# Mutations in a nanobody against a Salix J domain-containing protein

The starting design is a 126-residue nanobody (VHH) with no well-defined position on its target, a J domain-containing protein from willow (Salix). All structures and binding effects here are computed, and none comes from experiment.

Target sequence: MLGVAEEQFLGKRFRAAYDTAMVAKTLDPFFGDGCIEKHLAVYRVHTSSLSKNSLTGDTDWHCVLGIKDRRAARREIILRFCRNLKLVHPDYNPSSAARGAYELISNALMALIEISVM

Starting nanobody: QVQLQESGGGLVQAGGSLRLSCAASGNIGNALEIGWYRQAPGKERELVASILMGFFLLYADSVKGRFTISRDNAKNTVYLQMNSLKPEDTAVYYCAAEIPEDEDWDVDSGELDQYWGQGTQVTVSS

Predicted starting complex, target first:
């Protein structure tokens, strides 16, 4: 089923890829040794990136990081970034969506806070 | 359990330098964040510099170009090199870490243990 989700992702059907990965999790939660959670994370990030901030028209960067309270403190934004990074980083995530998800959460961090990157 | 101990604070004249050390007891290799915060009298605690996921360096705008965070894995120690110090850098500096409760934490529901040192005073005289 993760092969189907990956084809759906490559076809730009991000929500469909997410839903297919959720079905796979329901049928066999031990399939892929936690690989399903990694696929869910990257498909969620891509699906969330389609949401727009109604005030600016830009990508809803809070949504990309999974932050519901737009008043979230800088520390919470950093911690949410780190939590997403652990699942989406291309070195540890086999999904074809991993590189794009990594770029999206990195852009979200830069957009929501001022940072210096190494 | 992890314990953090800061050292290297003190009194320094403006333009001077200090190096803070944060020695950790216990494994900090899987920390999501480890770094430095400060609190000046009457102000909220603020981020100074941190290392995210072992490689992402983050600095407050007020210290960019003057402060450098680094880590010595062999000594299990994080450093803050502070150059070109200003009176507005006067604060208590705290080492802090956010470490997963276990190696299998979940991004949505996982538990993080938060650790703080006791703080070290940095005073920059004009």
């Amino acid at each position: 089923m993760l092969g189907v989700a990956e084809e759906q992702f490559l076809g730009k059907r991000f929500r469909a890829a997410y839903d297919t990965a959720m079905v796979a999790k329901t049928l066999d939660p031990f399939f892929g040794d936690g690989c399903i959670e990694k696929h869910l994370a990257v498909y969620r990030v891509h699906t969330s990136s389609l949401s727009k901030n109604s005030l600016t028209g830009d990508t809803d960067w809070h949504c990309v990081l999974g932050i519901k309270d737009r008043r979230a403190a800088r520390r919470e934004i950093i911690l949410r970034f780190c939590r997403n990074l652990k699942l989406v980083h291309p070195d540890y995530n086999p999904s074809s969506a991993a590189r794009g998800a990594y770029e999206l959460i990195s852009n979200a961090l830069m957009a929501l806070i001022e940072i210096s990157v190494m | 359990q992890v314990q953090l101990q800061e050292s290297g604070g003190g009194l320094v004249q403006a333009g001077g330098s200090l190096r803070l050390s944060c020695a950790a007891s216990g494994n900090i290799g899987n920390a999501l964040e480890i770094g430095w915060y400060r609190q000046a009298p009457g102000k909220e605690r603020e981020l100074v510099a941190s290392i995210l996921m072992g490689f992402f360096l983050l600095y407050a705008d007020s210290v960019k170009g003057r402060f450098t965070i680094s880590r010595d894995n062999a000594k299990n120690t994080v450093y803050l090199q502070m150059n070109s110090l200003k009176p507005e850098d006067t604060a208590v500096y705290y080492c802090a870490a956010e470490i997963p409760e276990d190696e299998d934490w979940d991004v949505d529901s996982g538990e993080l243990d938060q650790y703080w040192g006791q703080g070290t005073q940095v005073t920059v005289s004009s």

Residues are numbered sequentially along each chain, not by an antibody scheme. Each design is made from and compared with the parent, meaning the best design up to that point.

## Glu103Arg

This mutation reverses a charge in CDR3, where Glu103 has no assignable contacts because the parent's placement is uncertain. It is predicted to be neutral and is not kept. Arg103 finds no consistent partner on the target, which may be why the reversal matters little.

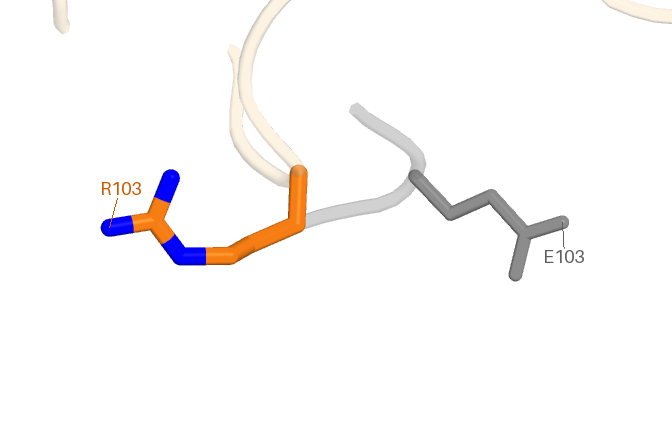
Glu103Arg, with the old binder overlaid on the new pose, the old side chain gray and the new one orange; target residues, blue in close-ups, are too distant to appear here. Each close-up shows one of several predicted models, with close polar atoms joined by dashes; the discussion ignores those that don't recur across predictions.

## Glu33Met

In CDR1, Glu33, whose contacts are also undefined, becomes an uncharged methionine. Predicted binding is weaker, so the parent stays. The nanobody still has no reliable placement, leaving no contacts to explain the decline.

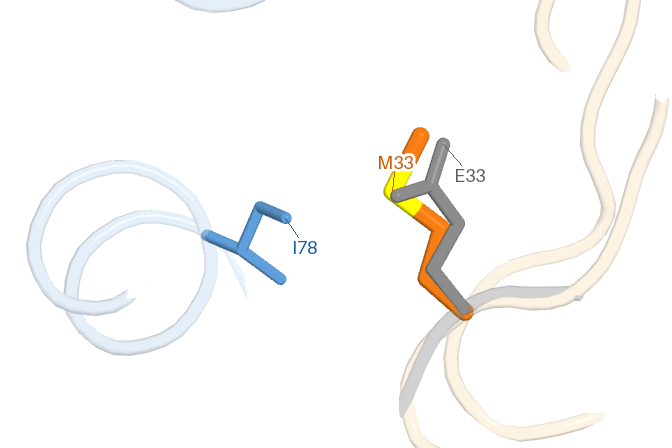
Glu33Met beside target Ile78, with the old binder overlaid on the new pose.

## Leu58Tyr and Leu112Asp

Two leucines without established partners change together, to an aromatic residue in CDR2 and an acidic one in CDR3. The pair is predicted to be deleterious and is dropped. The pose remains uncertain, and neither mutation can be singled out.

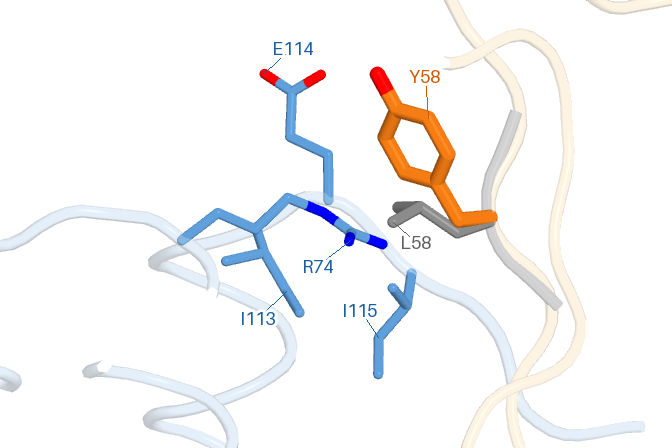
Leu58Tyr in overlay, with target Arg74, Ile113, Glu114 and Ile115.

## Met53Arg

Met53 in CDR2, with no dependable contacts in the parent, gives way to a positively charged arginine. The design has weaker predicted binding and is set aside. A charge is costly to bury where a hydrophobic side chain might sit, but without a trustworthy pose that reason is conjecture.

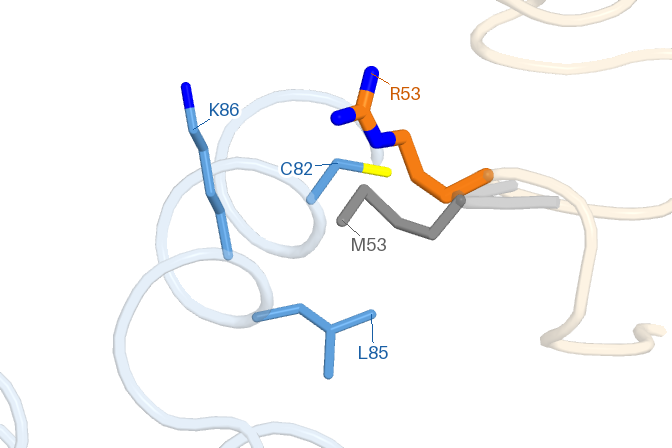
Met53Arg with target Cys82, Leu85 and Lys86.

## Phe56Arg and Glu103Tyr

CDR2 trades an aromatic ring for a charge, while CDR3 does the reverse; neither old residue has defined contacts. Together the mutations weaken predicted binding, and neither is kept. The complex is still too uncertain to suggest why.

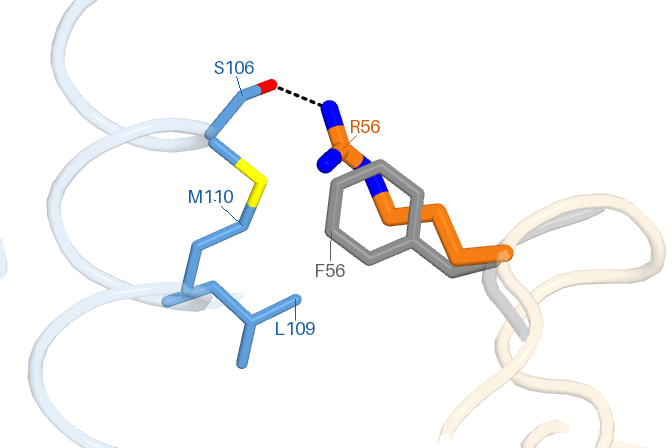
Phe56Arg in overlay, with target Ser106, Leu109 and Met110.

## Leu52Asp and Phe55Trp

These mutations add an acid and enlarge a ring in CDR2, at positions with no settled partners. The combination is predicted to be deleterious, and the starting design remains the parent. No clear binding mode emerges, so the cause is unresolved.

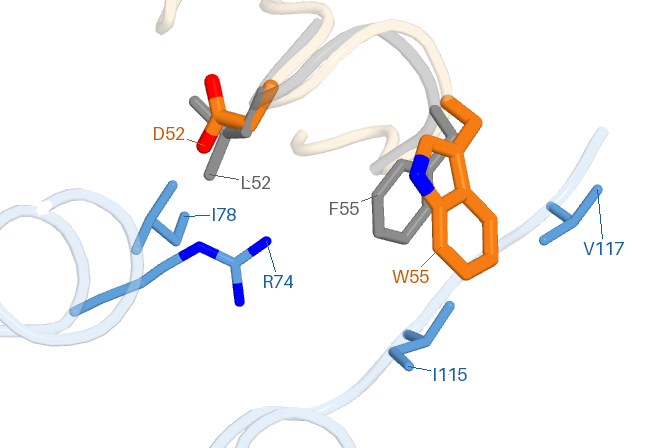
Leu52Asp and Phe55Trp in overlay, with target Arg74, Ile78, Ile115 and Val117.

## Val107Ser

Val107 in CDR3, likewise without defined contacts, becomes a small, polar serine. Predicted binding is much stronger, and this design becomes the parent.

The nanobody now takes a defined position, with Ser107 making a backbone hydrogen bond to target Arg83. Valine branches close to the main chain and restricts its shape, so serine may let the loop adopt a conformation that fits the target helix. That bond alone seems unlikely to explain so large a change.

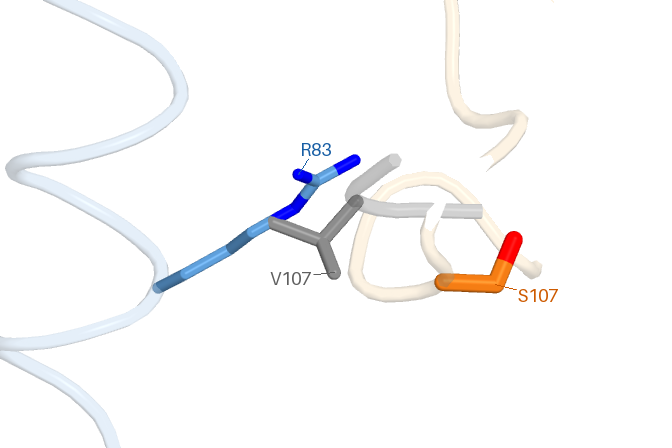
Val107Ser in overlay, with target Arg83.

## Phe55Leu and Ser107Gln

In the parent, Phe55 of CDR2 rests against target Leu85 and His89, and Ser107 has its backbone bond to target Arg83. Shrinking the first to leucine and lengthening the second to glutamine gives weaker predicted binding, so both mutations are discarded.

The new residues keep the same partners, but contacts change elsewhere. Binder Glu33, Leu58 and Trp116 lose target Ile78, Ile113 and Met118, respectively, while binder Leu52 gains Ile78. This suggests a poorer overall fit, which either mutation could cause.

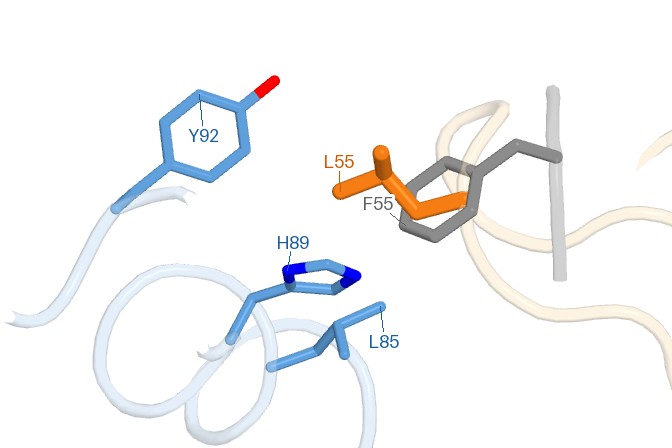
Phe55Leu with target Leu85, His89 and Tyr92.

## Met53Gly

Met53 in CDR2 lies against target Cys82 and Leu85, and glycine removes its side chain entirely. The mutation is predicted to be strongly deleterious and is not carried forward.

Gly53 only grazes those residues. Binder Leu52 picks up target Ile78, but binder Leu58 and Trp105 lose target Leu109 and Leu79, and the salt bridge from binder Asp106 to target Lys86 breaks. Methionine probably fills a hydrophobic space that helps seat the wider interface, and glycine may also loosen the loop.

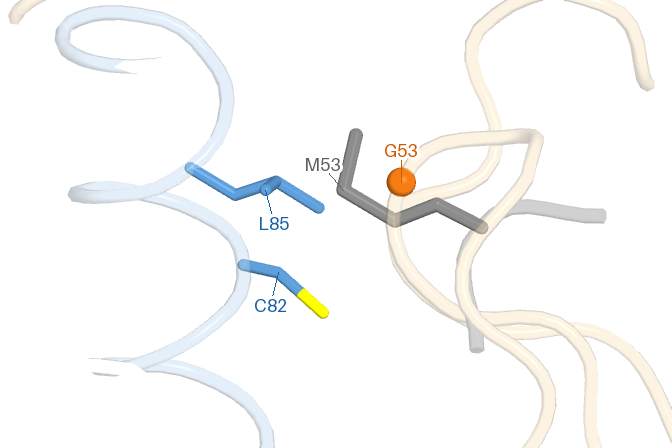
Met53Gly with target Cys82 and Leu85.

## Phe56Met and Trp105Met

Two aromatic residues become methionines. Phe56 in CDR2 sits among target Phe81, Tyr102, Ser106 and Leu109, while Trp105 in CDR3 covers target Leu79, Cys82 and Arg83 and makes a backbone hydrogen bond to Arg83. Predicted binding is much weaker, and the parent stands.

Met56 keeps target Phe81 and Tyr102 but exchanges its other partners for Val117; Met105 retains only the backbone bond. The nanobody shifts, gaining contacts with target Arg75, Ile115 and Ser116 and losing others with Ile78, His89 and Ile113. Flexible methionine likely substitutes poorly for a broad, rigid ring, although this design cannot separate the two positions.

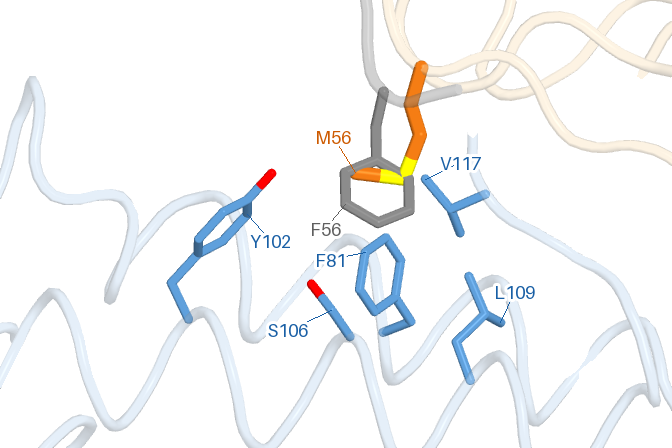
Phe56Met with target Phe81, Tyr102, Ser106, Leu109 and Val117.

## Glu98Leu and Leu112Val

Both mutations are in CDR3, where Glu98 leans on target Arg75 and Leu112 just brushes target Arg75 and Leu79. The pair is predicted to be beneficial, and both join Val107Ser in the parent.

Leu98 keeps the Arg75 contact and also reaches target Ile78, while Val112 stays as peripheral as the leucine it replaces. Glu98 meets the arginine through packing rather than a salt bridge, so leucine may offer similar contact and more hydrophobic surface without the cost of burying a charge. This is plausible, but neither mutation is tested alone.

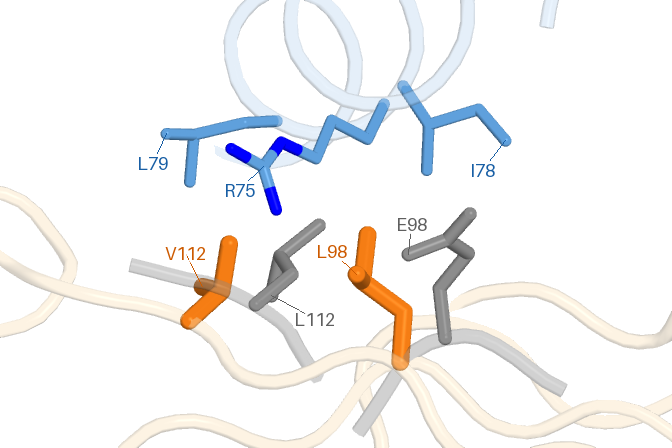
Glu98Leu and Leu112Val with target Arg75, Ile78 and Leu79.

## Trp105Pro and Asp106Leu

In this parent, Trp105 spans target Leu79, Cys82, Arg83 and Lys86, with a backbone bond to Arg83, and its CDR3 neighbor Asp106 forms a salt bridge with Lys86. Replacing them with proline and leucine leaves predicted binding about the same, and the parent is retained.

Pro105 contacts target Lys86 and Leu87, and Leu106 meets target Glu37. New backbone hydrogen bonds link binder Asp102, Glu103 and Asp108 to target Arg83, Lys86 and Arg80, respectively. The loop appears to compensate by rearranging.

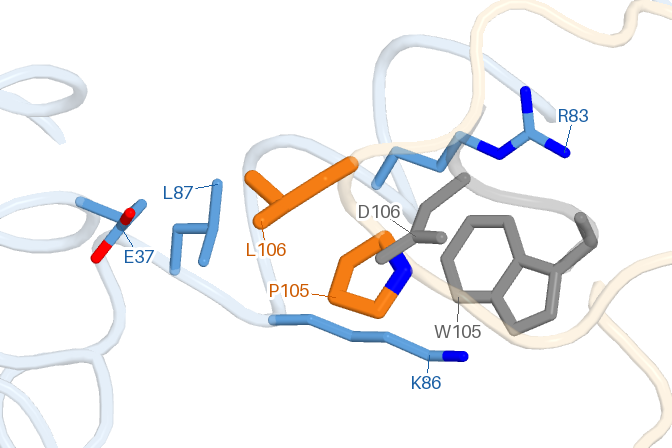
Trp105Pro and Asp106Leu in overlay, with target Glu37, Arg83, Lys86 and Leu87.

## Gln114Glu

Binder Gln114 in CDR3 makes only glancing contact with target Arg75; glutamate adds a negative charge in a similar shape. The predicted effect is neutral, and the mutation is not adopted.

The new glutamate forms salt bridges with target Arg74 and Arg75. Binder Arg45 also reaches target Met118, and binder Asp61 gains a backbone hydrogen bond to the target's own Glu114. The new charge pairs may do little more than repay the cost of displacing water.

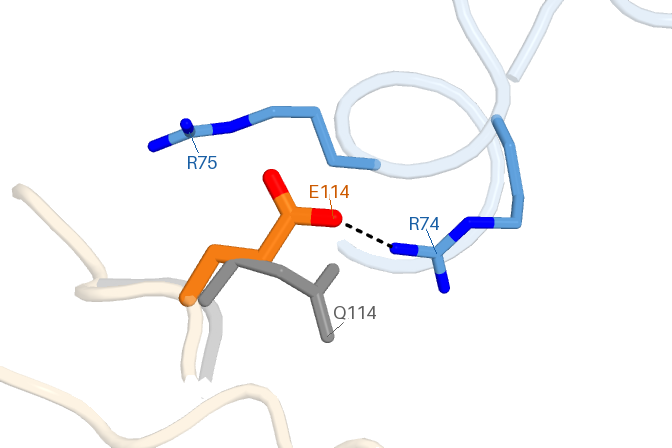
Binder Gln114Glu with target Arg74 and Arg75.

## Trp105Pro and Gln114Glu

This design combines two earlier CDR3 mutations, replacing the tryptophan that covers the target helix from Leu79 to Lys86 and the glutamine near target Arg75. Predicted binding is essentially unchanged, so the parent stays.

Pro105 scarcely reaches target Arg83, while binder Glu114 forms a salt bridge with target Arg75. A gain may offset a loss, or both effects may be small. Either way, tryptophan appears replaceable in this setting.

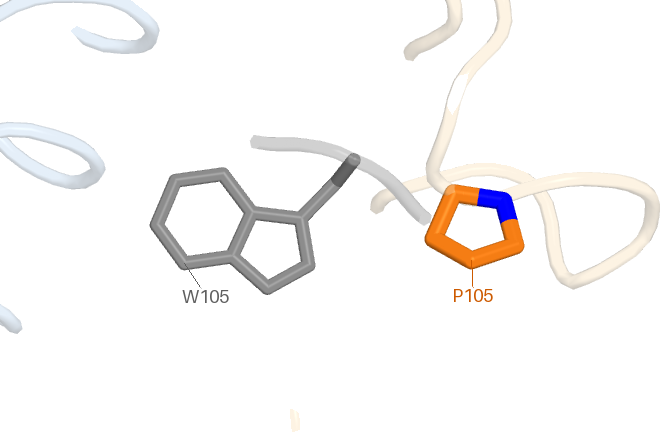
Trp105Pro in overlay, with no target residue near enough to draw.

## Pro100Asp

Pro100 in CDR3 has no persistent target contact, and aspartate replaces its rigid ring with an acidic side chain. The mutation is predicted to be deleterious and is dropped.

Asp100 forms a salt bridge with target Arg83, and binder Asp108 and Ser109 gain backbone bonds to target Arg80 and Arg83. However, binder Trp105 leaves target Leu79 and Cys82, and framework Tyr37 loses its hydrogen bond to target Arg74. Proline may support a loop shape that is worth more than the added polar contacts.

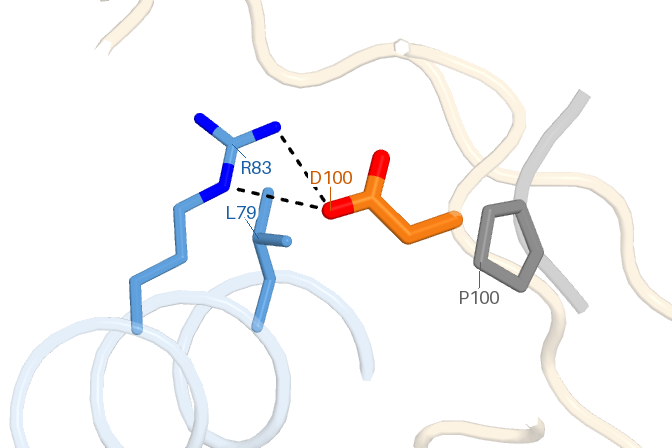
Pro100Asp with target Leu79 and Arg83.

## Tyr59Leu

Tyr59 in CDR2, which has no regular partner on the target, becomes a smaller leucine. The change is predicted to be neutral and is not kept. Leu59 lightly touches target Met110, binder Gly110 gains a backbone bond to target Arg83, and binder Tyr37 loses its bond to target Arg74. Position 59 is probably too peripheral for this swap to matter much.

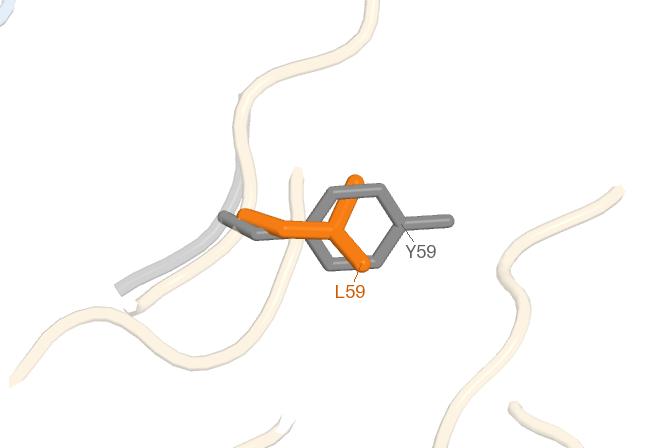
Tyr59Leu, with no target residue within drawing range.

## Val107Ser, Glu98Leu and Leu112Val together

The best design overall carries these three CDR3 mutations. Its predicted binding is much stronger than that of the starting design, and its interface is modelled with confidence.

Final nanobody: QVQLQESGGGLVQAGGSLRLSCAASGNIGNALEIGWYRQAPGKERELVASILMGFFLLYADSVKGRFTISRDNAKNTVYLQMNSLKPEDTAVYYCAALIPEDEDWDSDSGEVDQYWGQGTQVTVSS

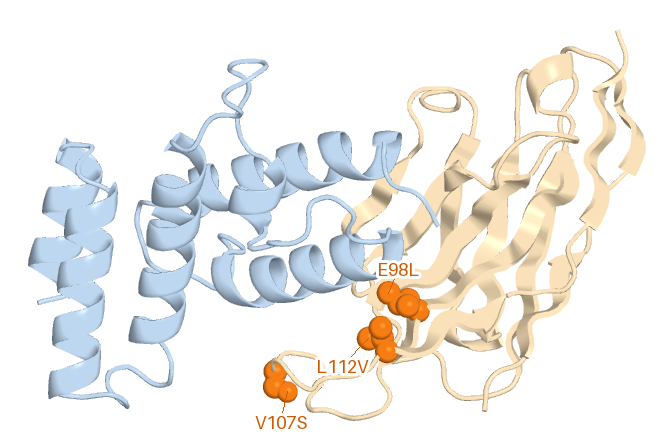
The whole final complex, with the target pale blue, the binder pale orange and the side chains that differ from the start as orange spheres.

## What the predictions favor against this target

The predictions favor hydrophobic coverage of the target's helical surface at Arg74 to Lys86 and Tyr102 to Glu114. CDR2 supplies much of it: Met53 on target Cys82 and Leu85, Phe55 on target Leu85 and His89, Phe56 among target Phe81, Tyr102 and Leu109, and Leu58 on target Leu109 and Met110. The case for a substantial nonpolar side chain is clearest at binder position 53. Support for rings at 55 and 56 comes only from paired mutations.

In CDR3, the predictions favor a small serine over valine at 107, proline over aspartate at 100, and nonpolar Leu98, against target Arg75 and Ile78, together with Val112. Binder Trp105 and Asp106 cover the region around target Arg83 and Lys86, although another loop arrangement does about as well.

The changes to avoid are those that strip hydrophobic bulk from CDR2's main contacts or remove CDR3's Pro100 for a charge pair. Although the site is rich in arginine, none of the designs that add salt bridges to it shows stronger predicted binding.